Fitting a helical minibinder to a SecC motif-containing protein

A binder at this site has to cover greasy side chains without stranding the charged groups beside them. The target, a SecC motif-containing protein from Opitutae, offers isoleucines and prolines mixed with acidic residues and glycine-rich backbone, spread over strands, loops and helices.

Target sequence: MIDDSRKSNSIRMSEYAGPESVKTEEPLCPCGSDKSHSDCCGPFIQRIVKPSTAEALMRSRYRAYVMNTIDYLEETTHPKSRNRDTRRELENTLSEIGWIGLRVTGVVGGGPSDKSGKVSLVADYIVGGSPKSHRERSRFKRYRGEWKYLDDQGSQEEMDGSD

Starting binder, 93 residues: MTEREREVEARVAALFAPHFAELDREIEAYAEEGGRAGSRAYQRRAVRSFREALAGVTDPDVRFRALEVFLAKAEELFKRLFRRMRRLRRERQ

Here is the predicted structure of the unmutated complex.
């Protein structure tokens, strides 16, 4: 029988930490995960590792919107969806929007072994002093092995006017 | 109203009370800054207050209700900010 009754946990973090360790806990990542930034989107933004799922990419792109990291947004947009205006459009968007929160409402595909995926989301923001919500069903595809953002499928389906 | 709903409302009110008080007081200074620069700075300030108020809050009911409360308050604050900016412009003529 494995014995878990030891009194080996008599040393507490407060006993080793000086007065400066009374800081509040690190804030959660604004992408809506239950993780700190450094344990969630930080490594992706710093290009230390690449997202293994479409959802992870989507959350890191949201964090990039919040932090105005335009180069990351360009790099993670699928080449088919880029155009001459992509950077300027991102710069205009980021200069006007105060992002408040993100909720992922659905995930279809986009796993580590998949070639495509969709992530449904609601992003709340303030623009021009008005609160707004953006709903999107984001499509993702791999390009040279890496997840890339393709487009908003919901907008395409509505524009197509299909039966 | 259930006891759970009352608890969530009370928690949200407590989280925002000091932040909303600060945002209310700060309207005059940002209105005096004026223009697009003043309104953008106030927006960043309000968003920072939201993030600070929710730091460490993991209860999804509290986080969702807090979002609703904050968005409604922000709309009120910005209406007051823009009204004050318009008045200050008229007073300078």
């Amino acid at each position: 029988m494995i014995d878990d009754s030891r009194k080996s946990n008599s040393i507490r973090m407060s006993e080793y930490a000086g007065p400066e360790s009374v800081k509040t806990e690190e804030p959660l990542c604004p992408c809506g995960s239950d993780k700190s930034h450094s344990d969630c989107c930080g490594p992706f933004i710093q290009r230390i590792v690449k997202p293994s799922t479409a959802e992870a990419l989507m959350r890191s792109r949201y964090r990039a919107y919040v932090m105005n990291t335009i180069d990351y947004l360009e790099e993670t947009t699928h080449p088919k969806s880029r155009n001459r205006d992509t950077r300027r459009e991102l710069e205009n968007t980021l200069s006007e929007i105060g992002w408040i929160g993100l909720r992922v409402t659905g995930v279809v595909g986009g796993g580590p072994s998949d070639k495509s995926g969709k992530v449904s989301l609601v992003a709340d923001y303030i623009v021009g002093g008005s609160p707004k919500s953006h709903r999107e069903r984001s499509r993702f595809k791999r390009y040279r092995g890496e997840w890339k953002y393709l487009d908003d499928q919901g907008s395409q389906e509505e524009m197509d006017g299909s039966d | 109203m259930t006891e759970r709903e009352r608890e969530v409302e009370a928690r949200v009110a407590a989280l925002f009370a000091p932040h909303f008080a600060e945002l209310d007081r700060e309207i005059e200074a940002y209105a005096e800054e004026g223009g697009r620069a003043g309104s953008r700075a106030y927006q960043r300030r309000a968003v920072r207050s939201f993030r600070e108020a929710l730091a460490g809050v993991t209860d999804p009911d509290v986080r969702f209700r807090a979002l609703e409360v904050f968005l409604a308050k922000a709309e009120e604050l910005f209406k007051r900010l823009f009204r004050r900016m318009r008045r200050l412009r008229r007073e300078r003529q």

All structures here are computed, as is every verdict on whether binding strengthens, weakens or holds. Each mutant is built on the current lead, the best design so far, and compared with it. Residues belong to the binder unless marked as the target's.

We begin with Q43→R in helix 2, where glutamine rests against target I126. Honestly, the prediction for this mutant looks like a large step backward. No reliable bound pose emerges, so we can only guess that a longer, charged side chain fits this spot poorly. Q43 stays.

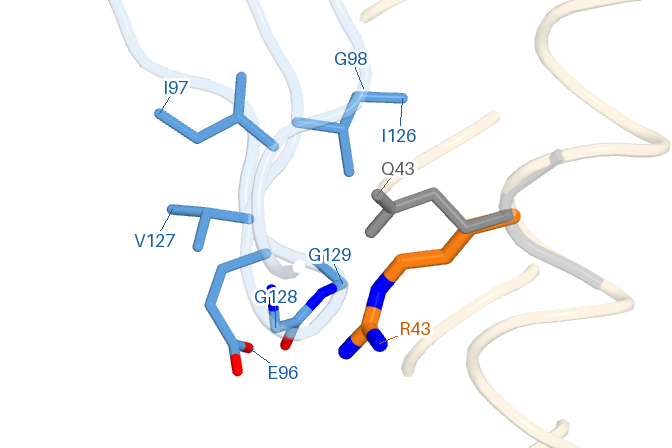
Q43→R placed on the lead's pose near target E96, G98 and I126, with the old side chain gray, the new one orange and target residues blue. These views use one predicted model apiece and draw its polar contacts as dashes; the discussion ignores those that don't recur across predictions.

L71→A trims a helix 3 leucine that lies against target D124 and P131. What is modeled here is a smaller side chain, and it appears to leave binding about the same. Alanine still meets target P131, while new contacts elsewhere, including a hydrogen bond from Q43 to the backbone of target G128, may offset the loss. The lead keeps leucine.

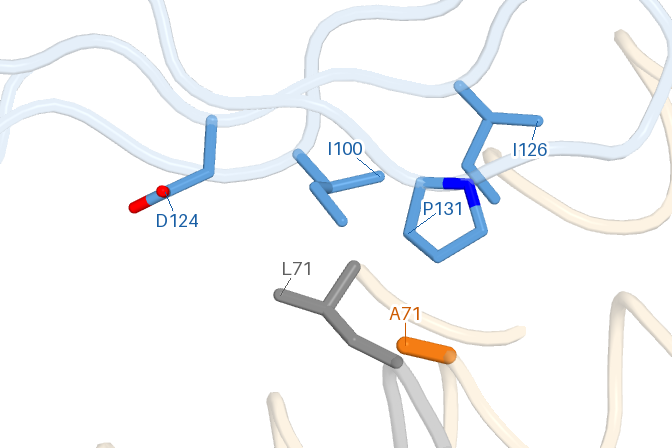
L71→A beside target I100, D124, I126 and P131.

The next mutant combines R36→Q, F50→Y and F78→Y. R36 forms a salt bridge with target E96, F50 sits on target I100, and F78 covers target G129. This variant is predicted to lose a great deal of affinity and has no dependable pose. Losing the charge pair or burying either hydroxyl could be costly, but the effects cannot be separated. All three are dropped.

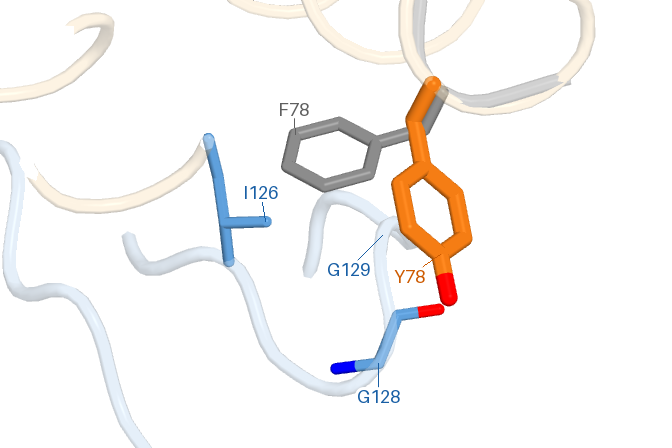
F78→Y placed on the lead's pose near target I126, G128 and G129.

G56→Y puts a ring on a loop residue that has no lasting target contact. For this binder, the substitution is predicted to help binding. Tyrosine lies against target E25, E26 and P27, and neighboring A55 gains a backbone-to-backbone hydrogen bond with target L28. Aromatic rings pair well with proline, which probably helps hold the two loops together. This becomes the current lead.

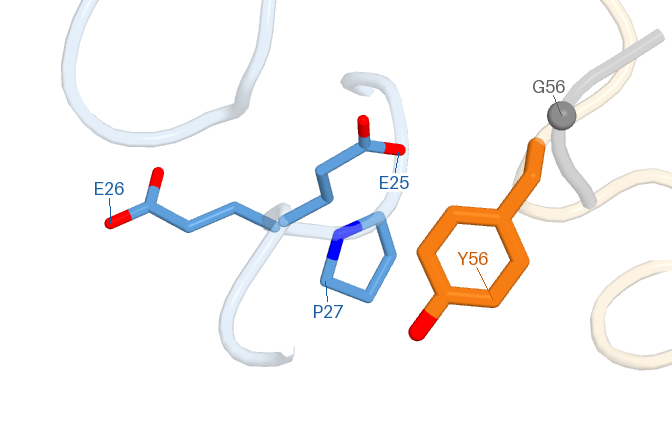
G56→Y beside target E25, E26 and P27.

A46→L in helix 2 comes with F64→N and L67→S in helix 3. In the current lead, A46 and F64 make no stable contact, while L67 touches target I100 and D124. The computed binding outlook is likely positive. L46 grazes target I126, N64 meets target R103, and S67 hydrogen-bonds to target D124, though Y56 loses touch with target E25. Polar side chains plausibly suit this charged patch, but no single substitution can take the credit. All three are carried forward.

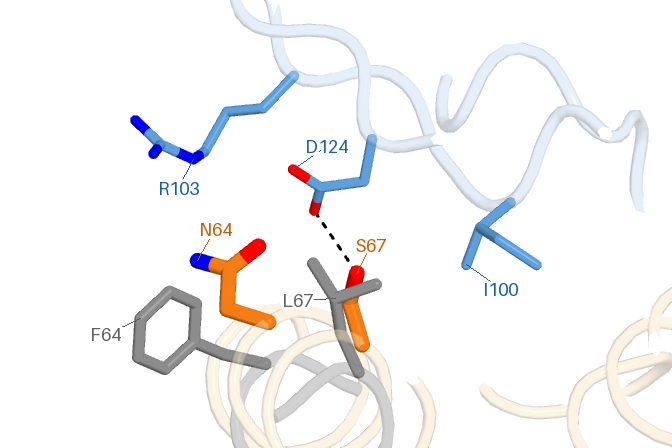
L67→S and F64→N near target I100, R103 and D124.

Y56→G removes the ring resting on target P27. Honestly, this mutant looks like a step backward in the model. Glycine only brushes target L28, the pose shifts, and the A55 backbone hydrogen bond disappears, suggesting that tyrosine supports its neighbor's contact too. Y56 stays.

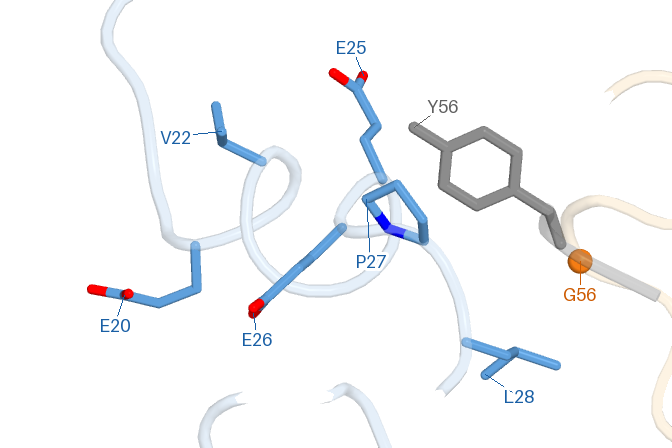
Y56→G near target E25, E26, P27 and L28.

F50→K replaces the helix 2 ring on target I100. What is modeled is a flexible, charged side chain, and it appears to impair binding. Lysine still touches target I100 and even hydrogen-bonds to its backbone. That bond probably cannot repay the lost aromatic surface and the cost of drawing a charge away from water. The lead keeps F50.

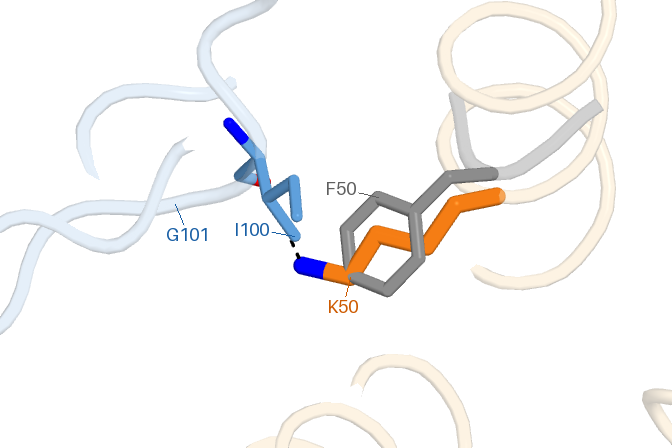
F50→K beside target I100 and G101.

R40→L and L71→M come together, changing an arginine that leans on target E96 and the leucine on target D124 and P131. This variant is predicted to gain affinity. L40 only skims target S95 and E96, whereas M71 spreads across target I100, D124, Y125, P131 and K132. Methionine's long, unbranched chain may follow this surface more closely, although either substitution could contribute. Both enter the current lead.

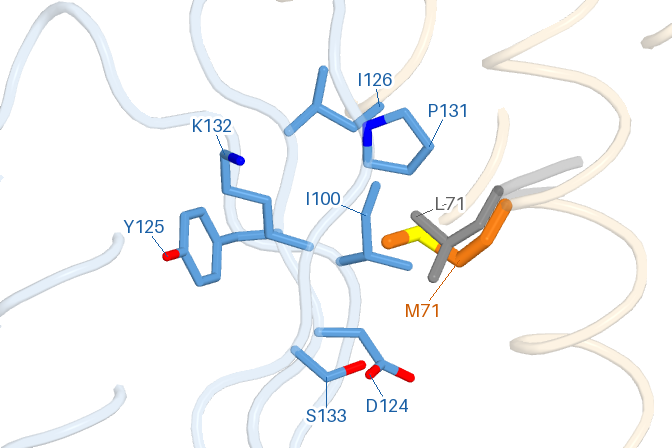
L71→M among target I100, D124, Y125, P131 and K132.

R63→D and F70→G both alter helix 3, where R63 lightly touches target G32 and D34 and F70 rests on target I100. For this binder, the pair is predicted to hinder binding severely, leaving no trustworthy pose. Aspartate could repel target D34, while glycine removes a ring and may loosen the helix. Neither is kept.

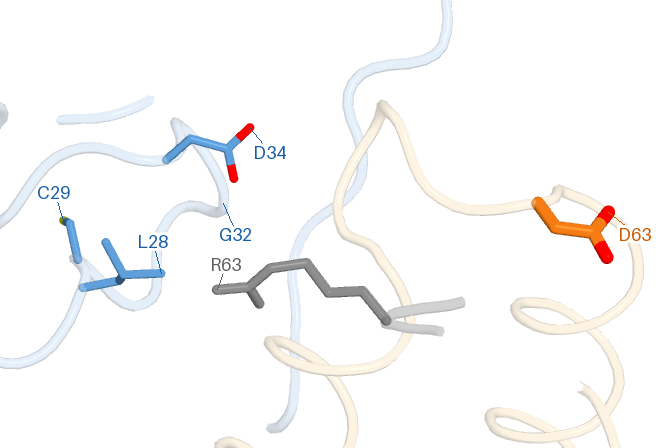
R63→D placed on the lead's pose near target L28, G32 and D34.

Now take T58→S, R80→Q and F82→R. Loop residue T58 contacts target D34, and in helix 3, R80 has no regular partner while F82 lies on target G129. The computed binding outlook is likely neutral. S58 just reaches target L28 and D34, Q80 stays clear, and R82 grazes target G129. The weakened contacts seem to be minor ones, and the lead is unchanged.

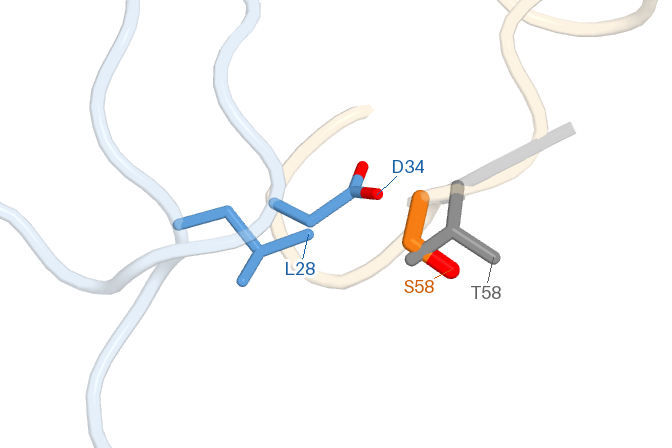
T58→S beside target L28 and D34.

S39→I enlarges a helix 2 residue with no consistent target contact. Honestly, the prediction looks like a wash. Isoleucine reaches target G128, but binder residues R51 and R63 also come close, and their like charges may cancel any benefit. S39 stays.

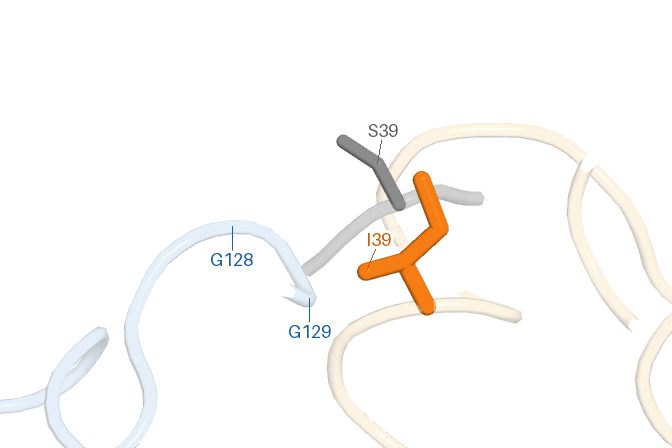
S39→I beside target G128 and G129.

L54→T changes another helix 2 residue without a stable partner on the target. What is modeled is a smaller, more polar side chain, and it appears to leave binding unaffected. Threonine makes no lasting contact either, which likely explains the indifference. The lead keeps L54.

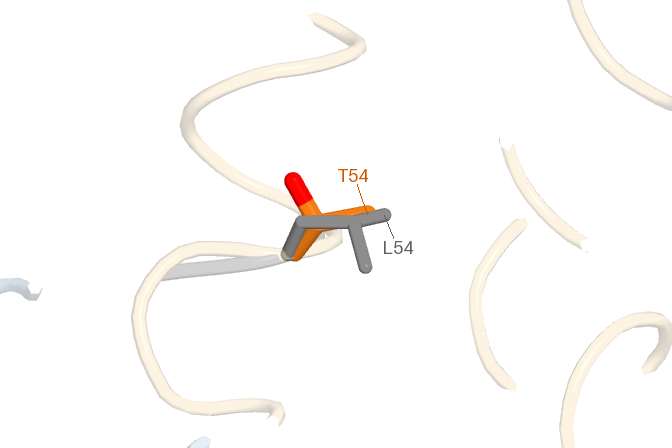
L54→T, with no target residue near enough to draw.

F16→L, at a helix 1 position off the interface, is paired with T58→S at the contact with target D34. This variant is expected to keep its affinity. L16 remains off the target and S58 brushes target L28 and D34, so threonine's methyl group seems to matter little. Neither is adopted.

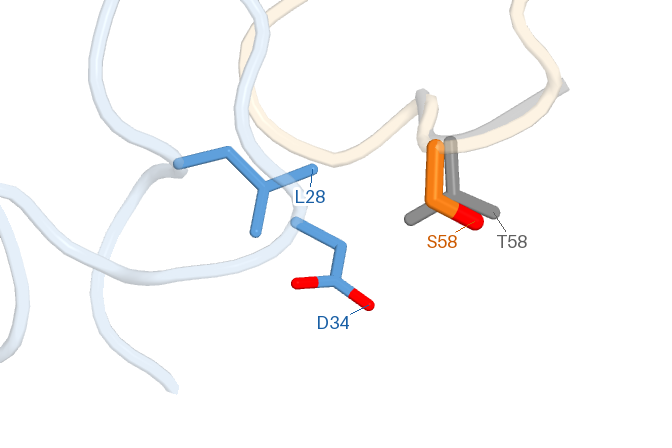
T58→S near target L28 and D34.

F70→S removes the helix 3 ring on target I100. For this binder, it is predicted to be roughly binding-neutral. Serine hardly reaches target I100, and M71 loses target Y125, so the contacts do not explain the tolerance. The result does suggest that the R63→D and F70→G mutant suffered from the aspartate or from glycine itself, more than from the missing ring. F70 stays.

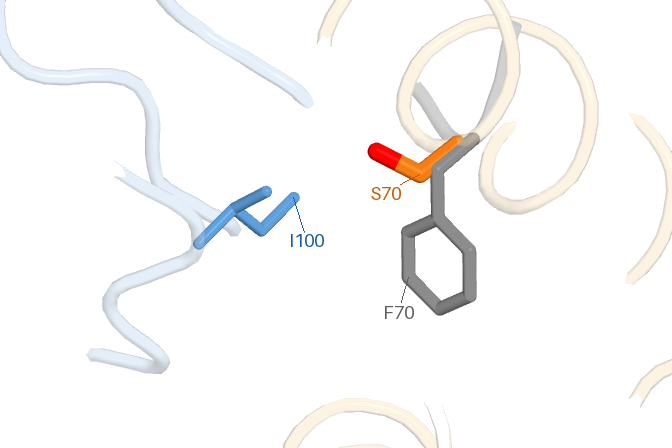
F70→S beside target I100.

T58→S and F82→R return, now with M71→L. T58 touches target D34, F82 touches target G129, and M71 spans the patch from target I100 to K132. The computed binding outlook is likely negative. S58 and R82 make only glancing contacts, and L71 retreats to target D124 and P131. Because the other two substitutions were tolerated earlier, losing methionine's reach is the likeliest cause. The lead stands.

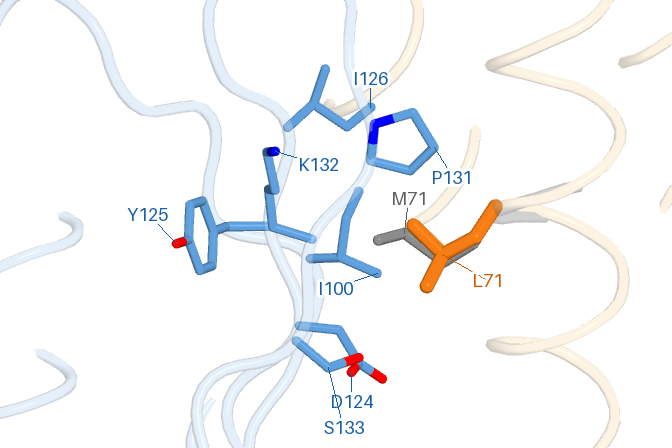
M71→L among target I100, D124, Y125, P131 and K132.

Y56→G is tried on the present lead, where tyrosine still rests on target P27. Honestly, the modeled mutant again looks like a step backward. Glycine holds no lasting contact and A55 loses its hydrogen bond to target L28, reinforcing the idea that the ring steadies this loop. Y56 is retained.

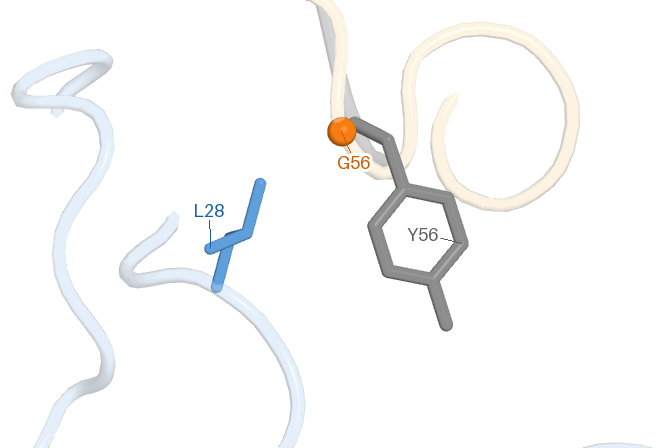
Y56→G near target L28.

R87→E reverses a charge in helix 3 at a position with no persistent target contact. What is modeled appears to leave binding unaffected. Glutamate also stays off the target, probably too far away for its charge to matter. R87 stays.

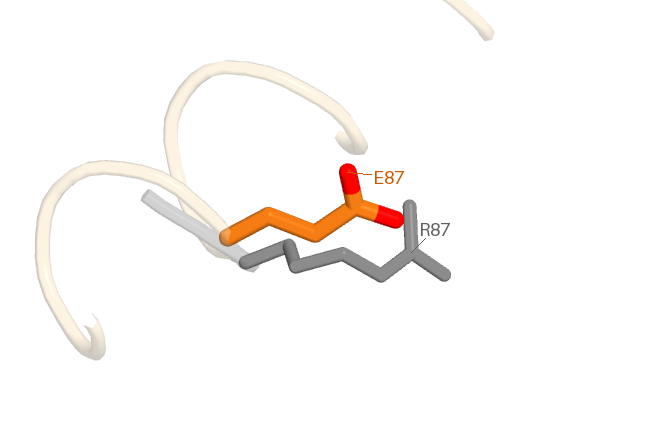
R87→E, with no target residue near enough to draw.

S67→E replaces a serine that now only grazes target D124. This variant is predicted to keep its affinity. Glutamate sits close to the like charge of target D124 with no evident penalty, perhaps because water screens the pair. The lead keeps S67.

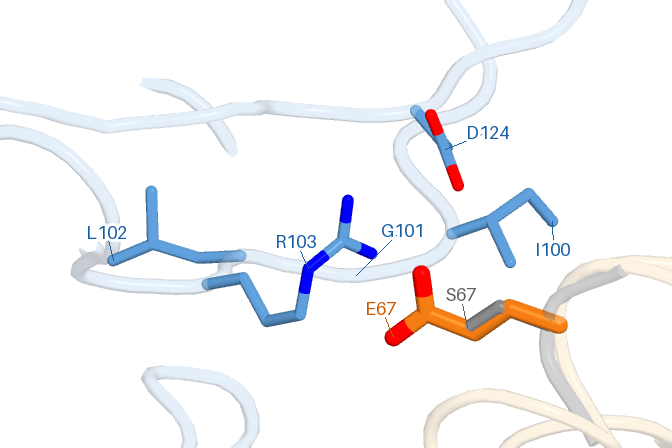
S67→E near target I100, R103 and D124.

The best design overall carries R40→L, A46→L, G56→Y, F64→N, L67→S and L71→M. It is predicted to bind far better than the start, with a confidently modeled interface.

Final binder: MTEREREVEARVAALFAPHFAELDREIEAYAEEGGRAGSLAYQRRLVRSFREALAYVTDPDVRNRASEVFMAKAEELFKRLFRRMRRLRRERQ

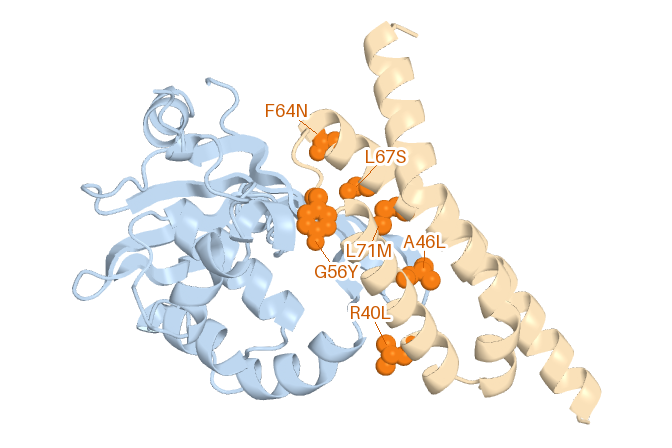
The final complex, with the target pale blue, the binder pale orange and side chains that differ from the start shown as orange spheres.

For this target, the predictions favor a hydrophobic center with polar contacts around it. Position 50 suits phenylalanine on target I100, and position 71 appears to suit a long, flexible methionine reaching toward target Y125, P131 and K132. At position 56 they favor tyrosine on target P27, accompanied by the backbone hydrogen bond from A55 to target L28. Position 43 suits glutamine, which in the final model hydrogen-bonds to the backbone of target E96 and I126. That model also pairs R36 with target E96, bonds R44 to the backbone of target S95, and lays V47 on target G98 and F78 on target I126 and G129, though none of these was tested alone. Small polar residues at 64 and 67 were part of a favorable combination, while positions 39, 54, 58, 70, 82 and 87 tolerate at least some change.

The predictions argue against arginine at 43, lysine at 50 and glycine at 56, and probably against leucine at 71. They also disfavor R63→D with F70→G, and R36→Q with tyrosines at 50 and 78, without showing which member of either combination does the harm.